Researcher: The target is a DUF1652 domain-containing protein from Pseudomonadaceae, possibly a single domain of it, and the binder is a 74-residue minibinder.

Target sequence: MNRLTFAKALELMKLHFHPFGFEATLETPTSLLVRVFDLTTGDTLLTVTGIRCSTAPSLDDVERIIRTVESDLEVILEDRIPRAM

Starting binder: GIVKIELIKRRGERFYFFIEDEDGKRYYIVVVLEGDDYEKFLNEMYLFPDNLSPEDQRQIYETMKAAILEVLRQ

Predicted structure:
Amino acid sequence: MNRLTFAKALELMKLHFHPFGFEATLETPTSLLVRVFDLTTGDTLLTVTGIRCSTAPSLDDVERIIRTVESDLEVILEDRIPRAM
Amino acid sequence: GIVKIELIKRRGERFYFFIEDEDGKRYYIVVVLEGDDYEKFLNEMYLFPDNLSPEDQRQIYETMKAAILEVLRQ
Repeated sequence: MNRLTFAKALELMKLHFHPFGFEATLETPTSLLVRVFDLTTGDTLLTVTGIRCSTAPSLDDVERIIRTVESDLEVILEDRIPRAM
Repeated sequence: GIVKIELIKRRGERFYFFIEDEDGKRYYIVVVLEGDDYEKFLNEMYLFPDNLSPEDQRQIYETMKAAILEVLRQ
């Protein structure tokens, strides 16, 4: 048995992304929406839609989602530099 | 209002957009078409900043949709 409650999976992801804020909800029973934000201001930095996920994700699912969002963060943080952010 | 919606990169099924509003707020949206649910993206955008009007949300959505469709046609 390697399934988590969604709440537990979310807790693990939130811990991983600290000090960024991390919020996630299921758009559908199979699709996750993620928001990464500045914990201090609450300002949204990144929204990711359409991530494959279930209502009872495995640890492998959590790892995949984390890696996916980390990769997305790297892309946008690189784009922000030339925009004088 | 929204002053810029820019597709900055594509990685496979992931489309990266930069958004800037008229107040100078900047953020990013990544649209993931993983699992081929293109119709799911076309129907809903759930986590915009709360201060966006329905009109601005629709502008962002329609602009992103058009940009994605253009890239997929290539």

What site does the binder cover?

Modeller: All structures and binding outcomes here are predictions from modelled interfaces, not measurements. The site is a target strand, Leu45 to Gly50, and a neighbouring helix carrying Asp72, Val75, Ile76, Asp79 and Arg83. The binder's third strand pairs with that strand through backbone hydrogen bonds, while side chains from its sheet meet the helix.

Researcher: What does Tyr28→Arg do in that third strand?

Modeller: Predicted affinity is about the same, so the starting binder remains the parent, the best design so far. Tyr28 lies against target Ile76, Asp79 and Arg80 and hydrogen-bonds to Asp79. Arginine keeps only Ile76 of these. The binder also shifts, gaining contacts with target Gly50 and Arg52, which may offset the losses.

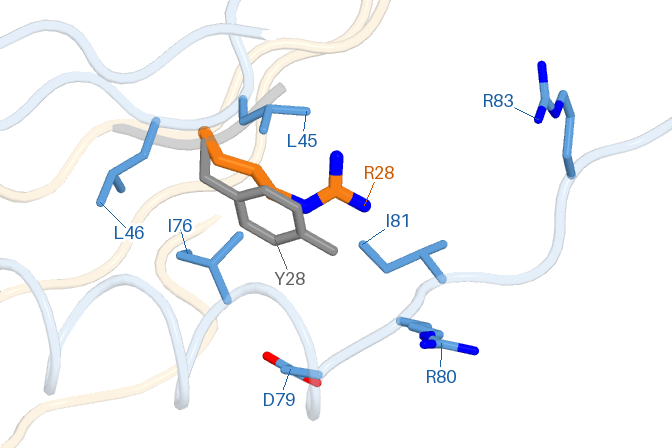
Tyr28→Arg near target Ile76, Asp79 and Arg80, with the old side chain gray, the new one orange and target residues blue. Each close-up shows one of several predicted models, with close polar atoms joined by dashes; the discussion ignores those that don't recur across predictions.

Researcher: And Asp37→Tyr, in the binder's first helix?

Modeller: It is expected to enhance affinity, and this design becomes the parent. Aspartate has no lasting contact, whereas tyrosine hydrogen-bonds to target Glu27 and Thr49 and also rests on Ser31 and Gly50. The larger side chain probably reaches surface that aspartate leaves uncovered.

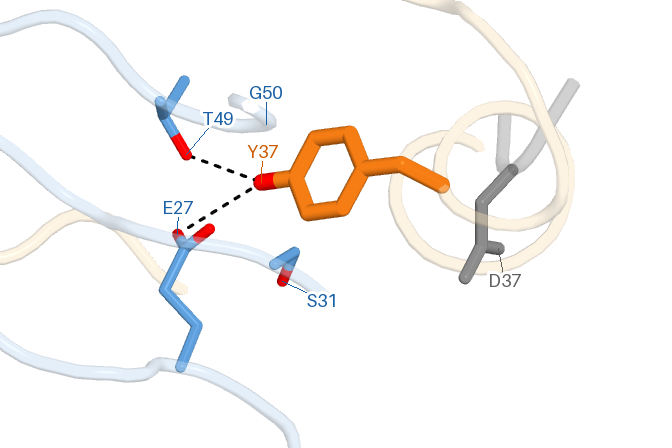
Asp37→Tyr with target Glu27, Ser31, Thr49 and Gly50.

Researcher: What about Phe18→Ile, Val30→Ser and Val32→Leu together in the sheet?

Modeller: That design is less likely to bind, by the model. Ser30 adds a hydrogen bond to target Asp72, but position 32 loses its backbone bond to Thr49. Target Arg83 loses its packing with binder Phe18, its salt bridge with Glu6 and its backbone bond with Arg26. No single mutation can be blamed.

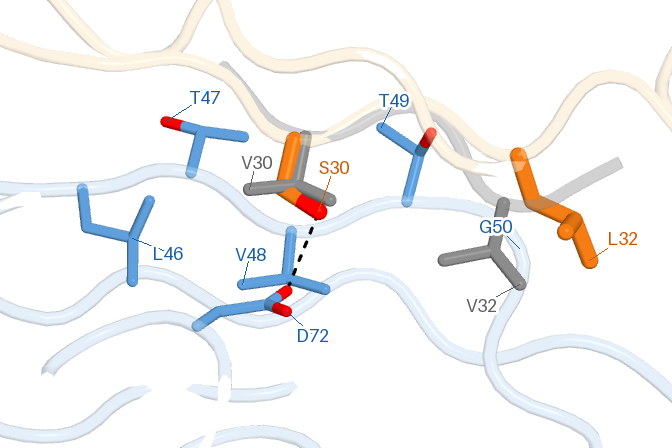
Val30→Ser and Val32→Leu with target Val48, Thr49, Gly50 and Asp72.

Researcher: How do Phe18→Asp, Tyr37→Leu and the loop mutation Asp50→Gln fare?

Modeller: They are expected to reduce affinity sharply. Asp18 gives up the ring's contact with target Arg83 and puts a negative charge near Asp79, which probably repels it. Leu37 keeps only the contact with target Gly50. Gln50 newly touches target Arg35, apparently too little to compensate.

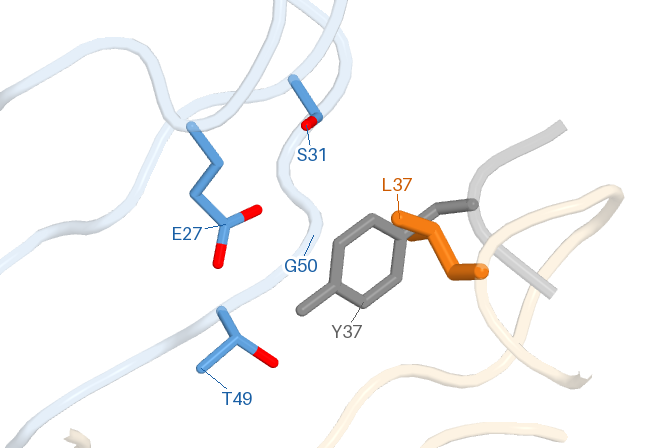
Tyr37→Leu with target Glu27, Ser31, Thr49 and Gly50.

Researcher: Does Tyr27→Phe, in the third strand, matter?

Modeller: It is expected neither to help nor to hurt, and the parent stays. Tyrosine sits against target Thr44 and Leu45, while phenylalanine keeps only Thr44, suggesting that the hydroxyl contributes little.

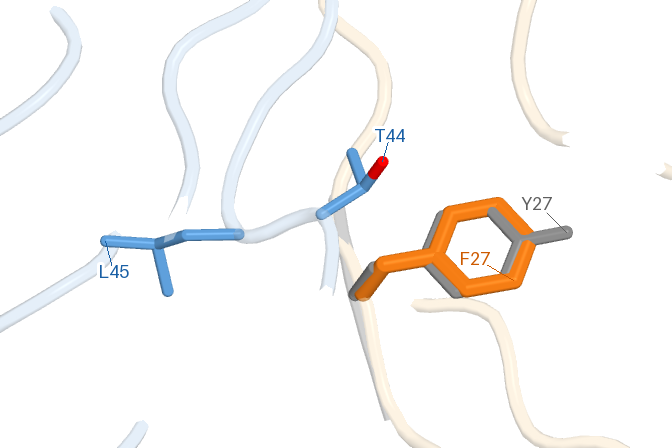
Tyr27→Phe beside target Thr44 and Leu45.

Researcher: What happens with Arg14→Thr, Val32→Tyr and Tyr37→Leu?

Modeller: By the model, this design is more likely to bind, and all three mutations carry forward. Where Val32 packs only against target Gly50, tyrosine also reaches Val48, Ile51, Thr68 and Asp72, hydrogen-bonding to Asp72 while keeping the backbone bond to Thr49. Meanwhile, position 14 in the second strand gives up its salt bridge to Asp72, and position 37 loses its hydrogen bonds. The new ring is a plausible source of the gain, but this design does not isolate it.

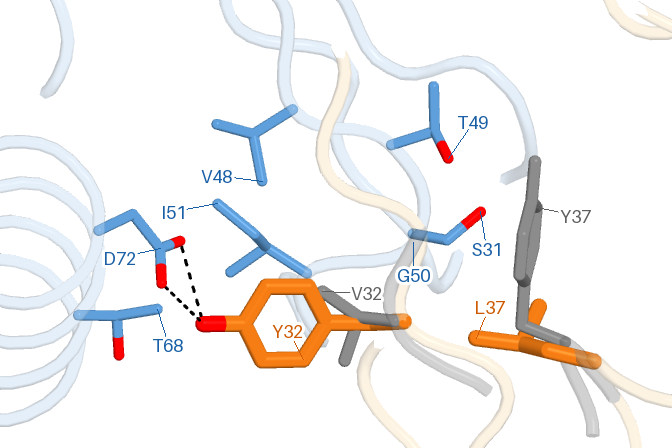
Val32→Tyr and Tyr37→Leu with target Val48, Gly50, Thr68 and Asp72.

Researcher: And Tyr32→Val alone, on this new parent?

Modeller: The reversal is expected to hurt, so Tyr32 stays. Valine preserves the strand pairing and the contact with target Gly50, but loses the wider packing and the Asp72 hydrogen bond. This supports a role for a side chain long enough to span the target's strand and helix.

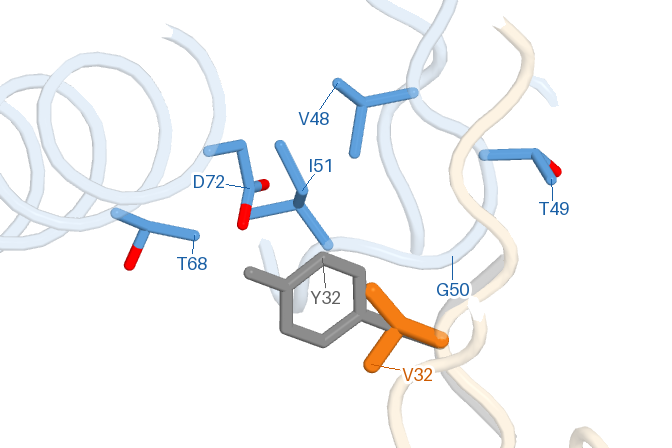
Tyr32→Val with target Val48, Gly50, Thr68 and Asp72.

Researcher: What does Phe18→Leu do by itself in the second strand?

Modeller: It is expected to reduce affinity. Leucine only grazes target Asp79 and no longer meets Arg83, which also loses its links to binder Glu6 and Arg26. A flat ring suits arginine's planar charged group, so Phe18 may hold Arg83 in place for those partners.

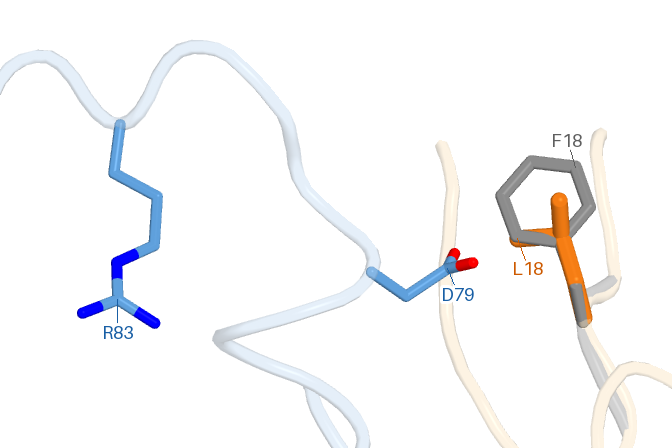
Phe18→Leu near target Asp79 and Arg83.

Researcher: How about combining Thr14→Arg, Tyr27→Phe and Leu37→Tyr?

Modeller: The model makes that design less likely to bind. Arg14 regains its salt bridge to target Asp72, and Phe27 loses Leu45. Tyr37 now hydrogen-bonds to the backbone of target Thr30 and packs more widely than leucine, without recovering its earlier bonds to Glu27 and Thr49. These contacts do not readily explain the decline.

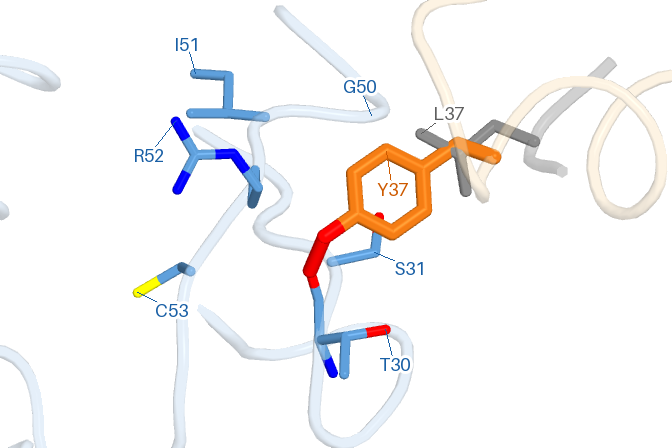
Leu37→Tyr with target Thr30, Ser31, Gly50 and Arg52.

Researcher: And Thr14→Arg on its own?

Modeller: It is expected to hurt, so the parent keeps Thr14. Neither side chain holds a stable contact with the target in this comparison, leaving the preference unexplained.

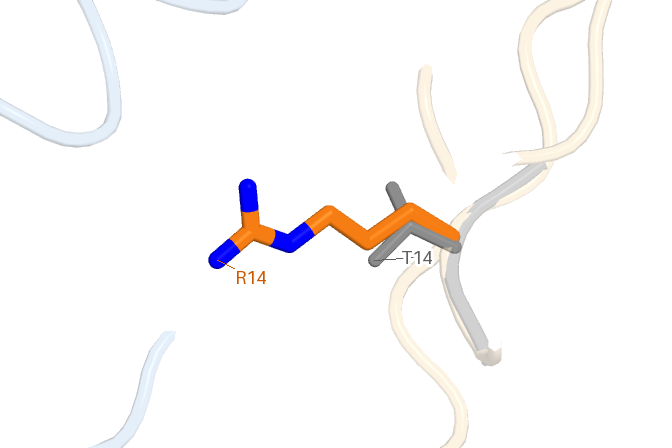
Thr14→Arg, with no target residue close enough to be drawn.

Researcher: How does Tyr27→Phe alone behave in the current parent?

Modeller: Expected affinity is again essentially unchanged, and the mutation is not kept. Tyrosine's packing against target Thr44 and Leu45 fades to a light touch, apparently at little cost.

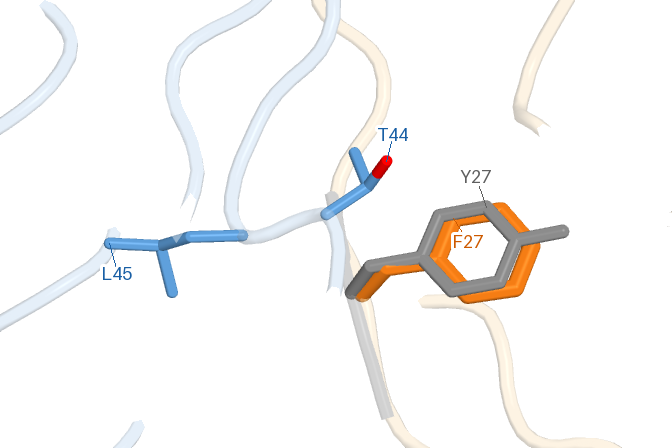
Tyr27→Phe with target Thr44 and Leu45.

Researcher: What if the ring is replaced, with Tyr27→Met?

Modeller: That design is about as likely to bind as the parent, by the model, and Tyr27 remains. Methionine retains the contact with target Thr44 and loses Leu45, so this position does not seem to need an aromatic residue.

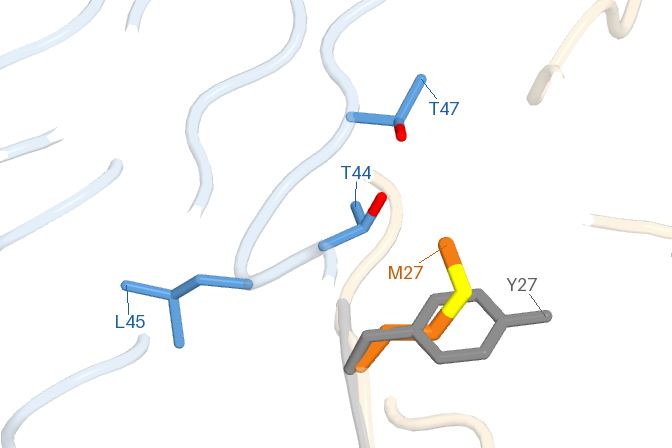
Tyr27→Met near target Thr44, Leu45 and Thr47.

Researcher: What about Tyr46→Pro, in a binder loop?

Modeller: Proline is expected to help, and this design becomes the parent. Tyrosine rests against target Thr49, whereas proline merely brushes Glu27, so contacts do not account for the gain. Proline restricts the backbone and might steady the loop, but that is an inference.

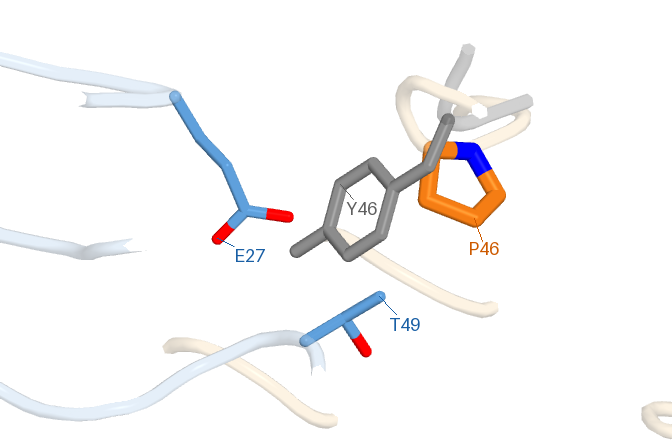
Tyr46→Pro near target Glu27 and Thr49.

Researcher: What follows from Tyr16→Glu, Phe18→Tyr and Tyr32→Gly, all in the sheet?

Modeller: The design is far less likely to bind, by the model. Target Asp72 loses hydrogen bonds and packing from both binder tyrosines and instead faces the negative charge of Glu16. Gly32 keeps only the backbone bond to target Thr49, and Tyr18 does not retain the contact with Arg83. Lost packing and repulsion probably both contribute, though their shares cannot be separated.

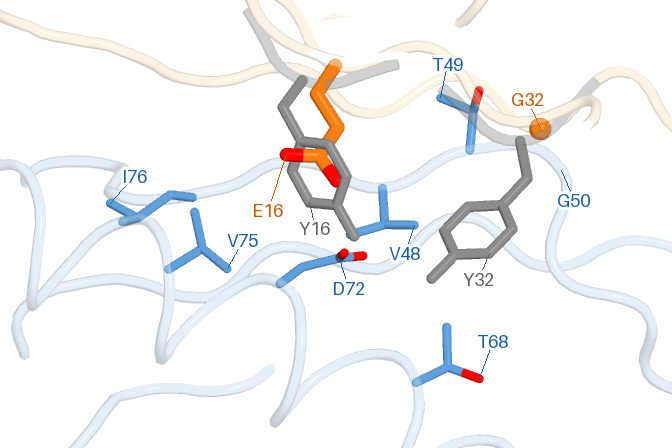
Tyr32→Gly and Tyr16→Glu with target Val48, Thr68, Asp72 and Val75.

Researcher: And Phe18→Leu with the loop mutations Leu47→Arg and Pro49→Val?

Modeller: Together they are expected to reduce affinity. Leu18 again loses target Arg83, and position 47 makes only glancing contact either way. Binder Pro49 lies against target Leu33, Arg35 and Thr47, while valine keeps only Arg35, adding a hydrogen bond from its backbone. Since Phe18→Leu alone is unfavorable in an earlier parent, the loop mutations' own effects remain uncertain.

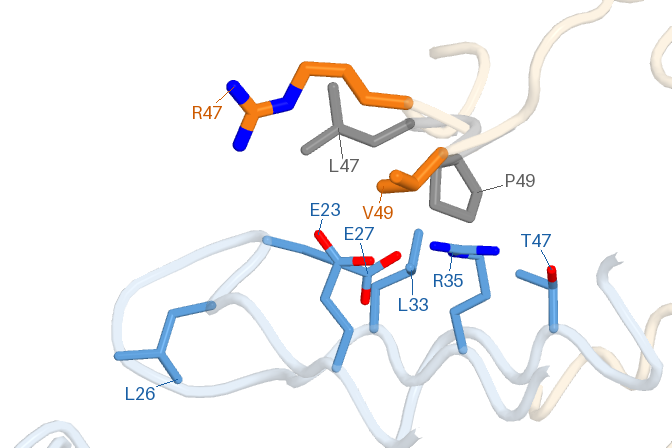
Pro49→Val and Leu47→Arg with target Glu27, Leu33, Arg35 and Thr47.

Researcher: What does Tyr28→Leu do?

Modeller: It is expected to hurt, and the parent stands. Leucine keeps the strand pairing and packs against target Leu46, Val75 and Ile76, but loses tyrosine's hydrogen bonds to Asp79 and the Arg80 backbone. Binder Glu6 also loses its salt bridge. Arginine gives up similar contacts without a predicted penalty, though in a different parent and with a shifted pose, so a long side chain with a polar tip may be what suits this position.

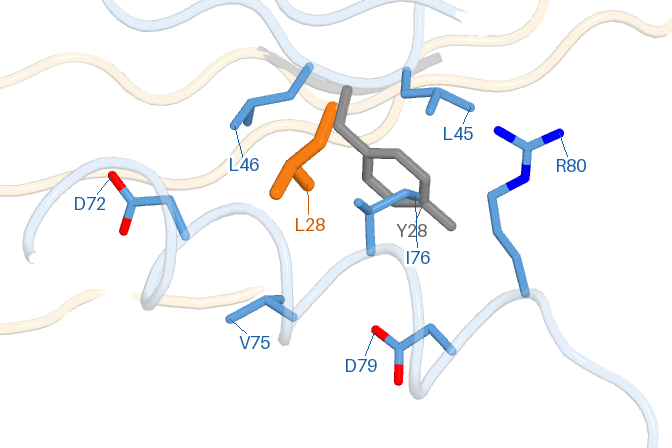
Tyr28→Leu with target Leu46, Val75, Ile76, Asp79 and Arg80.

Researcher: Which design ranks best overall?

Modeller: The one carrying Arg14→Thr, Val32→Tyr, Asp37→Leu and Tyr46→Pro relative to the start. By the model, it is far more likely to bind than the starting binder, and its interface is predicted with confidence.

Its sequence: GIVKIELIKRRGETFYFFIEDEDGKRYYIVVYLEGDLYEKFLNEMPLFPDNLSPEDQRQIYETMKAAILEVLRQ

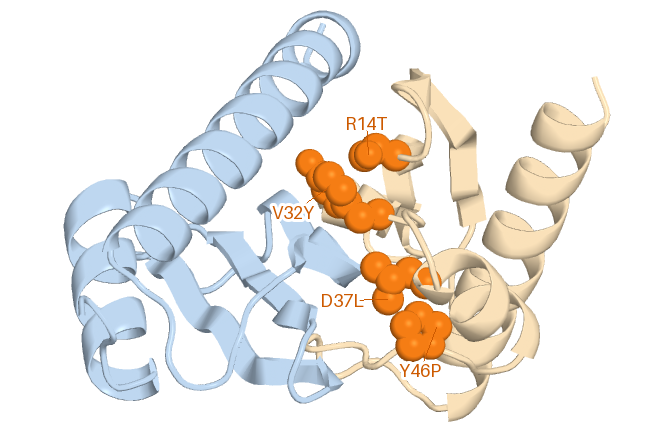
The whole final complex, with the target pale blue, the binder pale orange and side chains that differ from the start as orange spheres.

Researcher: So what does this target want from a binder?

Modeller: The predictions favor a strand whose backbone, at binder positions 28, 30 and 32, pairs with target Leu45, Thr47 and Thr49, with aromatic side chains from the sheet covering the target helix. Binder Tyr16 and Tyr32 supply packing and hydrogen bonds at target Asp72, Tyr28 does the same at Asp79, and Phe18 meets Arg83 alongside the Glu6 salt bridge.

They also favor threonine over arginine at binder position 14 when Tyr32 is present, and proline over tyrosine at 46. At 37, tyrosine is preferred to aspartate, while leucine's own contribution is unresolved. Position 27 tolerates phenylalanine or methionine. The predictions argue against shrinking Tyr32 or placing leucine at 18 or 28 and, less certainly because the evidence comes from combined mutations, against acidic side chains facing target Asp72 and Asp79.